User: A phenylalanine sits in a strand of my target, beside a methionine and two aspartates. The protein is a NIPSNAP domain-containing protein from Actinomycetes, possibly just one domain of it.

Target: MSTVQLRRYQVKSGEMEGFVERWHLVLPARQQYGFEVLFAFVDRSTNQFVWAVSYEGDSDDFDAAEKRLMESPEGAAIRAEYQAADHRGRLPVELLDDMFITKVDVLHQIWPTT

Starting nanobody: QVQLVESGGGLVQPGGSLRLSCAASGFTIDNSIIAWFRQAPGKEREGVSWLYTEDGFETYVDSVKDRFTISRHNANNTVYLQMNMLKPEDTAIYYCAAIDFQERGNRISIKRYWGQGTQVTVSS

Modelled complex:
């Protein structure tokens, strides 16, 4: 059984490429801790970046794994990336108009199965 | 109602110091990013310094590092920017901003709040 978290980011006009480049930097640490990226898309019609991660187990297993990641040395690198200002004095969150992270307890993966 | 009110701006000579204050009301700053931005005439608003209020982490753009210090006093819900060794290039309207992460039901979203700004002028 896998638990899924969906993330949808409304990105500021002209900032999508920079945001995506910074997003790539955090993937190896997530993969090391058992998270799998199910998909990642840029939606050009709304200028949104949409992606999902899964973890083997239930929602409590997902939350515990995310806590282990964020408390780890690899999680410190993720935090350092989120805390780094770009050349215009902007943090990654400042490239967004909004973000929505759907909690894992409401999503059920029905495909792929095996 | 969330409000951010800046104070402490003024006219100062090159090499001088100023201390800006940002008083927050309508929310607590305990789980926010509090930031200072500035906008010089004819330029875009740019970030200067950020304070992660949960853990106290501070970061600065290179141009003000070692001259500016961001700090907080939780007892009065206020964040400060100590500006030392001021240069004419630091002349701008300085804005306080808050980035608040809000949990609503099954979603976590962001809200941004801006103050009205305070003028800092560095001139001989």
């Amino acid at each position: 059984m896998s638990t899924v978290q969906l993330r949808r980011y409304q990105v500021k006009s002209g900032e999508m490429e920079g945001f995506v480049e910074r997003w790539h930097l955090v993937l190896p640490a997530r993969q090391q801790y058992g998270f799998e990226v199910l998909f990642a898309f840029v939606d050009r019609s709304t200028n949104q970046f949409v992606w999902a991660v899964s973890y083997e187990g239930d929602s409590d297993d997902f939350d515990a794994a995310e806590k282990r990641l964020m408390e780890s040395p690899e999680g410190a690198a993720i935090r350092a990336e989120y805390q780094a200002a770009d050349h215009r004095g902007r943090l990654p969150v400042e490239l967004l108009d909004d973000m929505f992270i759907t909690k894992v307890d409401v999503l059920h993966q029905i495909w792929p199965t095996t | 109602q969330v409000q951010l009110v800046e104070s402490g701006g003024g006219l100062v000579q090159p090499g001088g110091s100023l201390r800006l204050s940002c008083a927050a009301s309508g929310f607590t700053i305990d789980n926010s990013i509090i930031a200072w931005f500035r906008q010089a005439p004819g330029k875009e608003r740019e970030g200067v310094s950020w304070l992660y209020t949960e853990d106290g982490f501070e970061t600065y753009v290179d141009s003000v590092k070692d001259r500016f210090t961001i700090s907080r006093h939780n007892a009065n819900n206020t964040v400060y920017l100590q500006m030392n060794m001021l240069k004419p290039e630091d002349t701008a309207i300085y804005y306080c901003a808050a980035i608040d992460f809000q949990e609503r039901g099954n979603r976590i979203s962001i809200k941004r709040y801006w103050g009205q700004g305070t003028q800092v002028t560095v001139s001989s």

Both chains are numbered sequentially. How should I read the comparisons?

Reply: Every structure and outcome reflects how a prediction model sees the interface, and none is a laboratory measurement. Each step changes the nanobody and is compared with the reference, the best design so far.

User: What does p.Phe57Glu/p.Asn106Ile/p.Arg112Tyr do, across CDR2 and CDR3?

Reply: It ranks worse. In the reference, Phe57 rests on target Gln83, Asn106 pairs its backbone with target Lys103, and Arg112 hydrogen-bonds to the backbone of target Val93, Leu96 and Asp97. The variant has no reliable pose, so the cause is unclear.

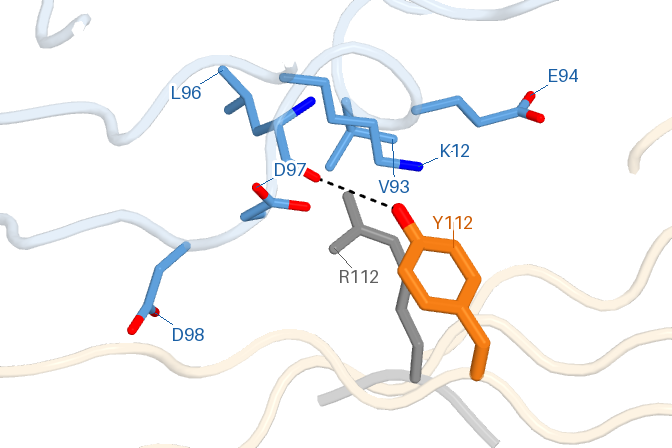
The p.Arg112Tyr change near target Lys12, Val93, Leu96 and Asp97, with the old side chain gray, the new one orange and target residues blue. Here and below, any dashes link polar atoms that lie close in one sampled model; a bond that most other predictions lack is treated as absent in the text.

User: And p.Ile108Tyr, in CDR3?

Reply: It is predicted to be tolerated, and the reference stays. The backbone bond to target Ile101 persists, while the ring adds packing on Ile101 and Lys103 for no net gain.

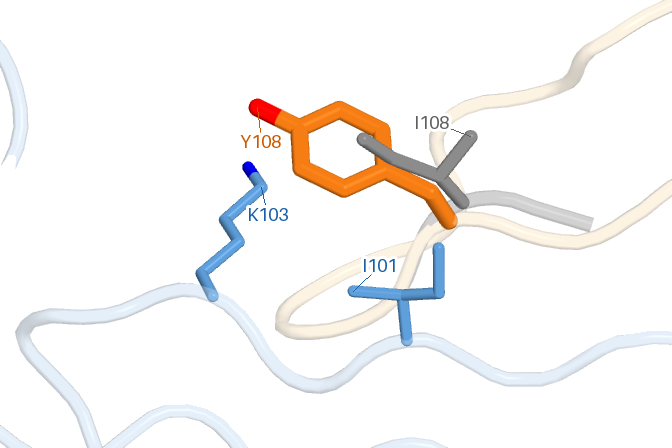
The p.Ile108Tyr change beside target Ile101 and Lys103.

User: What about p.Phe57Val/p.Ile99Tyr/p.Glu103Pro?

Reply: This set is predicted to be damaging. Binder Ile99 originally grazes target Val93 and Glu94, and binder Glu103 forms a salt bridge with target Lys103. Proline cannot supply that charge, but with three changes and an uncertain pose, none can be singled out.

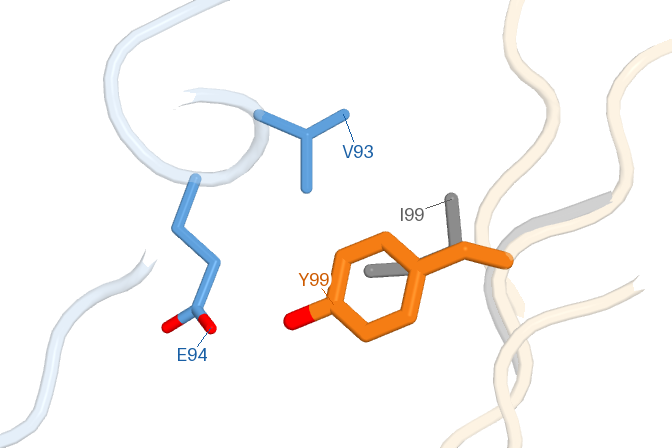
The p.Ile99Tyr change near target Val93 and Glu94.

User: How does p.Arg112Glu fare, in CDR3?

Reply: It ranks far better and becomes the reference. Arginine lies near the like charge of target Lys12, whereas glutamate forms a salt bridge with it, probably turning repulsion into attraction. In the framework, Phe37 gains packing on target Arg90, and Glu44 loses its bridge to Arg88. CDR3 also shifts along the target strand, so binder Asn106 now pairs with target Ile101.

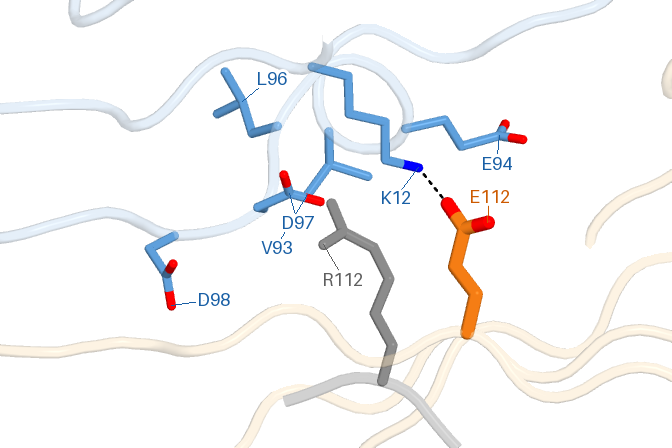
The p.Arg112Glu change near target Lys12, Glu94 and Asp97.

User: What happens with p.Arg107Asn, in the same loop?

Reply: The design ranks worse. Arg107 packs on target Phe100 and forms a salt bridge with Asp98. Asparagine keeps the packing but loses the aspartate, which likely explains the drop.

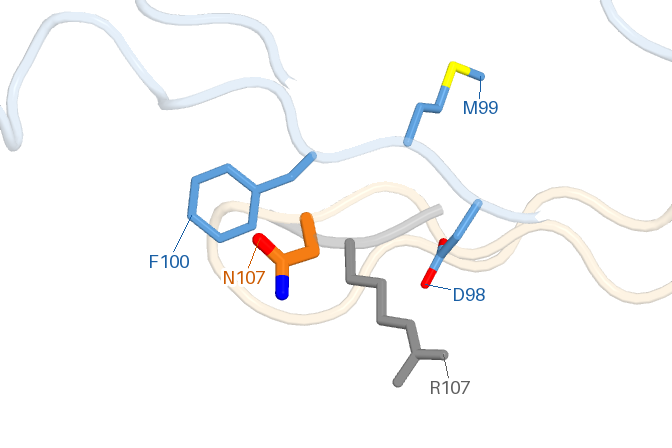
The p.Arg107Asn change beside target Asp98 and Phe100.

User: And p.Thr59Lys/p.Asn106Ile/p.Arg107Pro?

Reply: It ranks far worse, with no dependable pose. In the reference, Thr59 only brushes target Gln83, while Asn106 and Arg107 lie along the target strand. Proline could distort that backbone pairing and cannot bridge to Asp98, though its share of the loss is unknown.

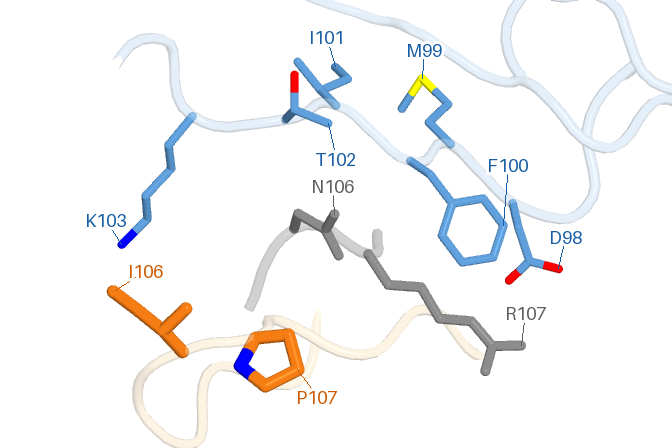
The p.Asn106Ile/p.Arg107Pro changes, laid onto the earlier pose, along target Asp98 to Lys103.

User: What does p.Tyr52Arg do in CDR2?

Reply: It is predicted to destabilize the complex. Tyrosine packs on target Gln83 and Leu91. Arginine loses Leu91 and approaches target Arg79, so poorer packing and repulsion may both contribute. Framework Gly47 also loses its backbone bond to target Gly89.

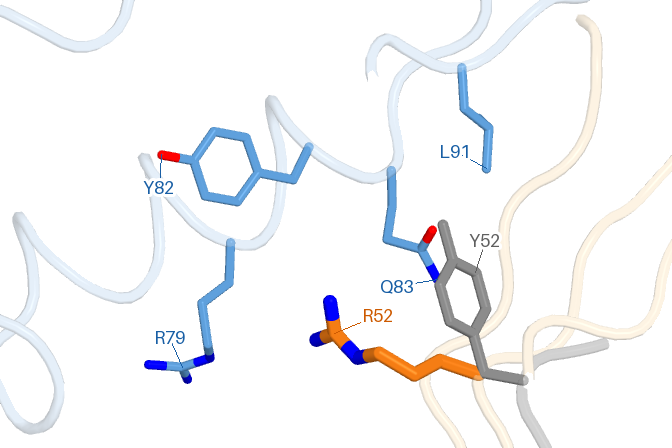
The p.Tyr52Arg change near target Arg79, Gln83 and Leu91.

User: And nearby, p.Trp50Asn?

Reply: The prediction is severely damaging. Tryptophan covers target Ala85, Gly89 and Leu91 and hydrogen-bonds to Glu94. The much smaller asparagine packs only on Gln83, and framework contacts with target Gly89 and Arg90 disappear. The indole seems to anchor this whole face.

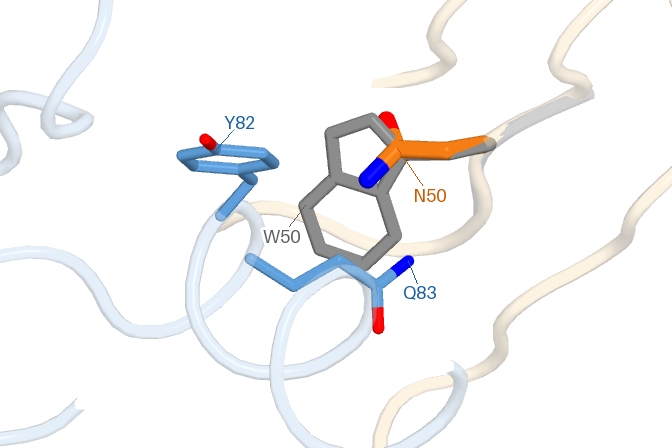
The p.Trp50Asn change near target Tyr82 and Gln83, with the old binder laid onto the new pose.

User: How about p.Ser109Asn, in CDR3?

Reply: The ranking holds level, so serine stays. Both residues hydrogen-bond to target Asp98, and asparagine's extra bond to the Asp97 backbone brings no evident benefit.

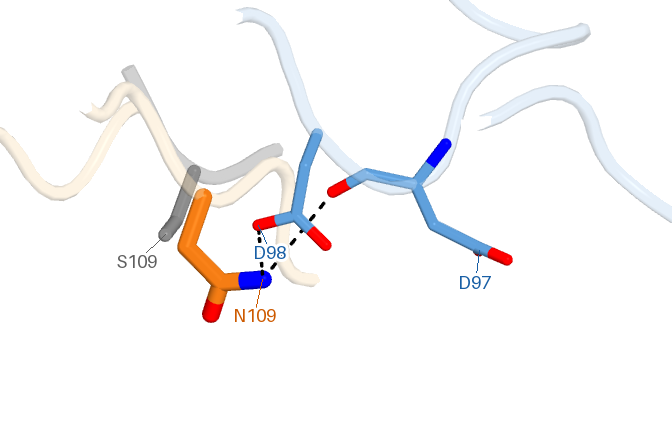
The p.Ser109Asn change beside target Asp97 and Asp98.

User: What comes of p.Tyr52Phe?

Reply: It is predicted to be advantageous and joins the reference. Both rings pack on target Gln83 and Leu91, so the contacts don't explain the gain. Perhaps the hydroxyl is costly to bury.

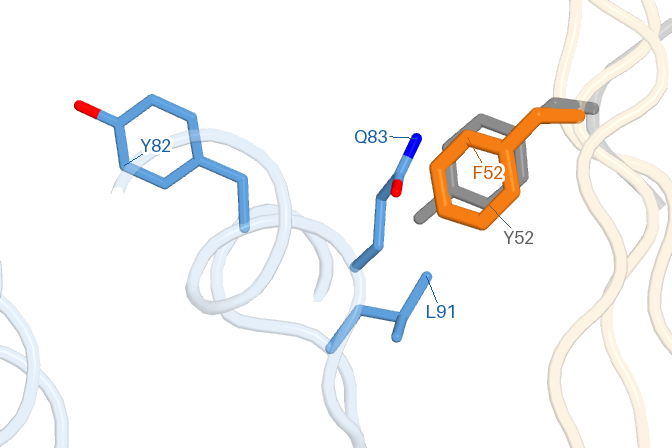
The p.Tyr52Phe change near target Tyr82, Gln83 and Leu91.

User: And p.Ser109Arg?

Reply: It ranks about the same and is set aside. Serine's hydrogen bond to target Asp98 goes, and arginine only skims Asp97 and Asp98, forming no salt bridge despite the opposite charges.

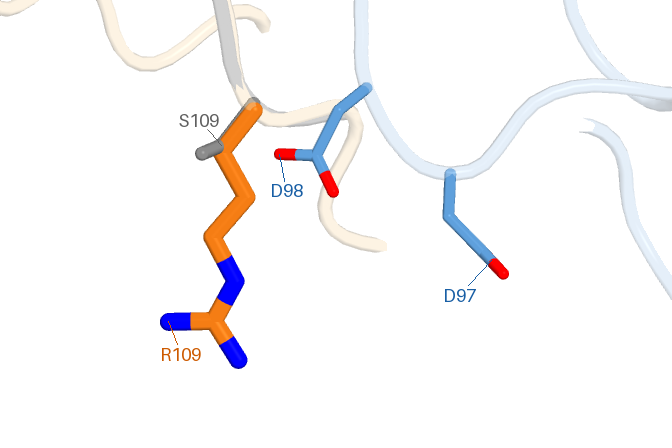
The p.Ser109Arg change beside target Asp97 and Asp98.

User: What about p.Thr59Val/p.Asn106Leu/p.Ile108Leu?

Reply: Together they are predicted to destabilize the complex greatly. Yet Val59 packs on target Gln83, Leu106 touches target Phe100, Thr102 and Lys103, and positions 106 and 108 keep their backbone bonds to target Ile101 and Met99. Binder Arg107 does lose Phe100, but the contacts hardly account for so large a fall.

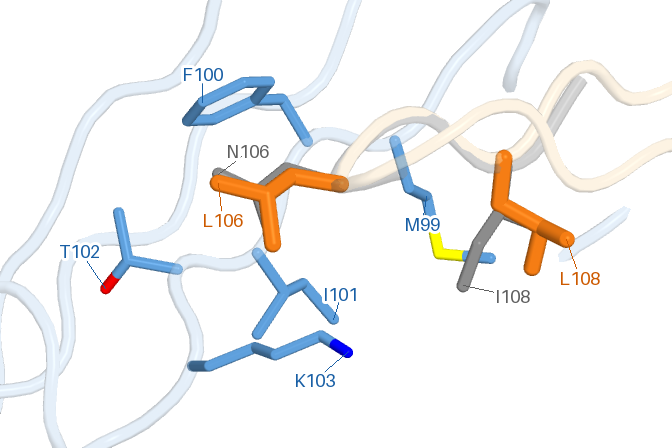
The p.Asn106Leu/p.Ile108Leu changes along target Met99 to Lys103.

User: How does p.Arg107His compare?

Reply: It is predicted to be tolerated, without displacing the reference. Histidine trades the salt bridge with target Asp98 for a hydrogen bond and still packs on Phe100, while binder Ser109 lets go of Asp98. Unlike asparagine, it engages both target residues, which may be what matters.

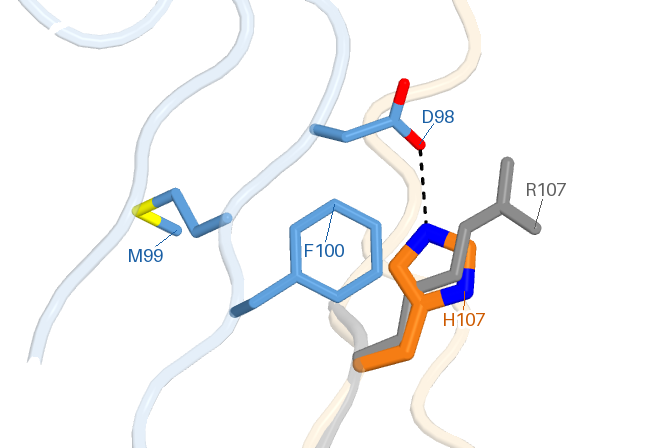
The p.Arg107His change beside target Asp98 and Phe100.

User: And p.Ser109Gln?

Reply: The ranking is essentially unchanged, and so is the reference. Glutamine makes only glancing contact with target Asp97 and Asp98, suggesting that serine's hydrogen bond is dispensable.

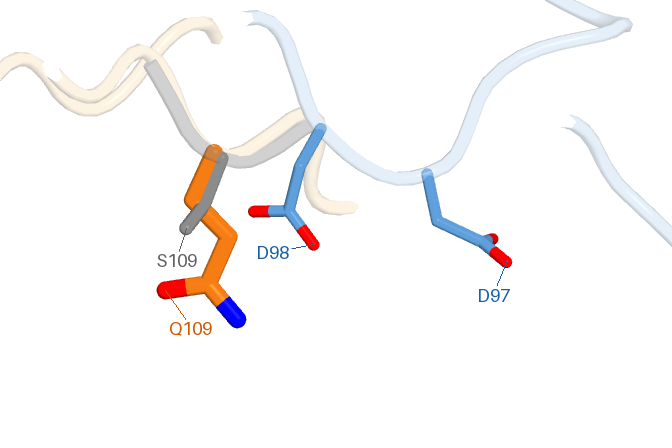
The p.Ser109Gln change beside target Asp97 and Asp98.

User: What does p.Phe52Trp do?

Reply: It ranks alongside phenylalanine, which stays. The larger ring packs on the same target residues, Gln83 and Leu91, so there appears to be room for it but little reward.

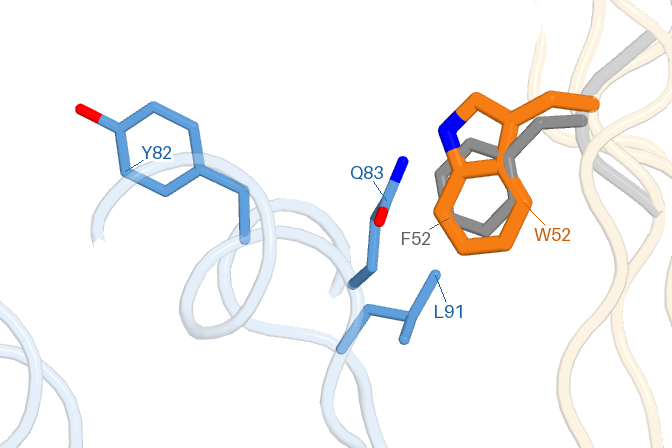
The p.Phe52Trp change near target Tyr82, Gln83 and Leu91.

User: And p.Phe57Val/p.Arg107His/p.Ser109Arg?

Reply: This combination is predicted to stabilize the complex, and all three changes carry forward. Valine keeps the packing on target Gln83, which gains a hydrogen bond from binder Asp55. His107 engages target Asp98 and Phe100, while Arg109 makes little contact. Those two changes are each neutral alone, but valine is never tested by itself, so the gain belongs to the set.

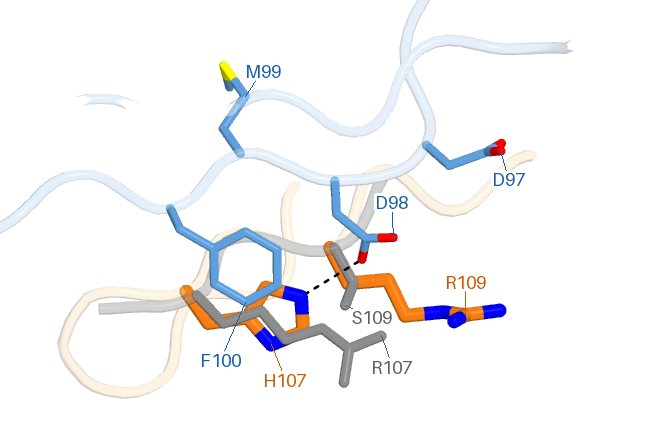
The p.Arg107His/p.Ser109Arg changes along target Asp97 to Phe100.

User: What about p.Ile108Thr?

Reply: It is predicted to be neutral, and isoleucine stays. Threonine, also beta-branched and suited to a strand, keeps both the backbone bond and the packing with target Met99.

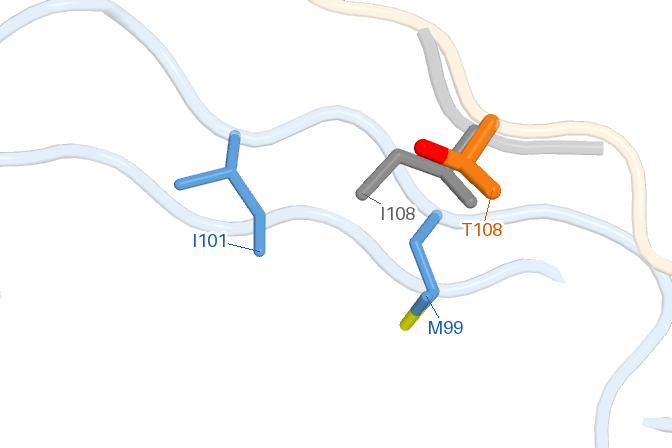
The p.Ile108Thr change beside target Met99 and Ile101.

User: How does p.Phe52Gly fare?

Reply: It ranks far worse. With no side chain, the position loses target Gln83 and Leu91. Framework Arg45 and Gly47 lose their bonds to target Arg90 and Gly89, and binder Glu112 nears the like charge of target Glu94. The ring probably helps seat the whole nanobody.

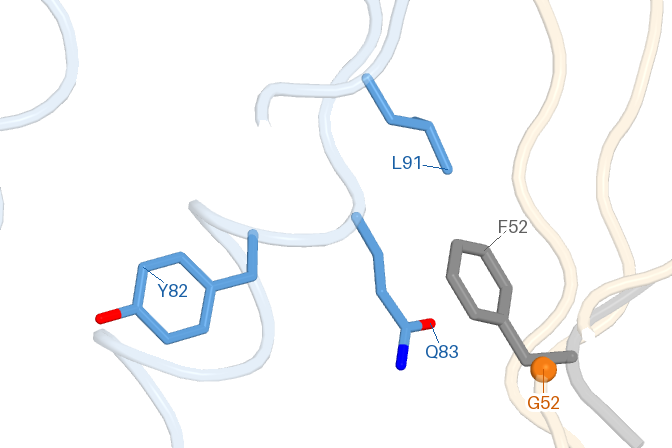
The p.Phe52Gly change near target Tyr82, Gln83 and Leu91.

User: And p.Phe52Leu/p.Val57Ile/p.Asn106Ala?

Reply: The trio ranks worse. Leu52 and Ile57 both touch target Gln83, but position 52 and CDR1's Ile33 lose target Leu91. Ala106 keeps the backbone bond to target Ile101 while its packing moves to Phe100, which binder His107 loses. Either patch could be responsible.

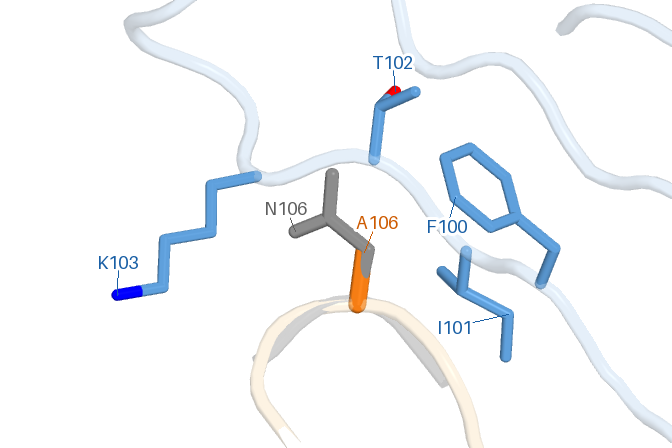
The p.Asn106Ala change along target Phe100 to Lys103.

User: Which design comes out best overall?

Reply: The one carrying p.Tyr52Phe/p.Phe57Val/p.Arg107His/p.Ser109Arg/p.Arg112Glu. It ranks far better than the start, and its interface is predicted with confidence.

Final nanobody: QVQLVESGGGLVQPGGSLRLSCAASGFTIDNSIIAWFRQAPGKEREGVSWLFTEDGVETYVDSVKDRFTISRHNANNTVYLQMNMLKPEDTAIYYCAAIDFQERGNHIRIKEYWGQGTQVTVSS

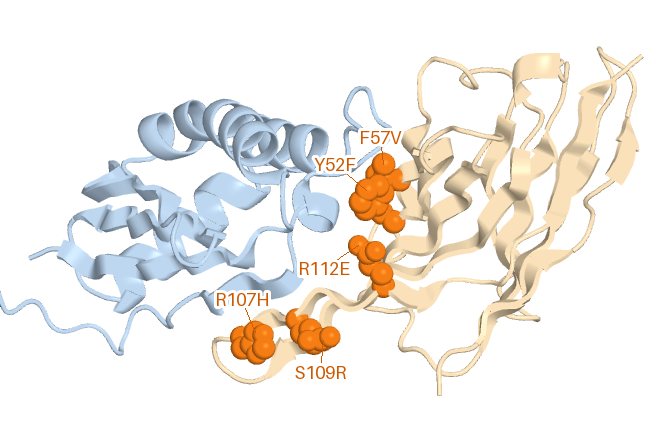
The final complex, with the target pale blue, the binder pale orange and side chains that differ from the start as orange spheres.

User: So what does this target want from a binder?

Reply: The predictions favor an acidic residue at binder position 112, facing target Lys12. They also favor two aromatics around target Leu91: tryptophan at 50, which also bonds to Glu94, and phenylalanine or tryptophan at 52. Beside these, the framework holds target Gly89 and Arg90.

Along the target strand, binder positions 106, 108 and 110 pair their backbones with Ile101, Met99 and Asp97. Position 107 does best with arginine or histidine, engaging target Asp98 and Phe100 together. Position 108 accepts isoleucine or threonine, and 109 accepts varied polar side chains.

The predictions disfavor arginine at 112 or 52, glycine at 52, and asparagine at 50 or 107. Keeping Asn106 is prudent, since every variant replacing it ranks worse, although each also carries other changes.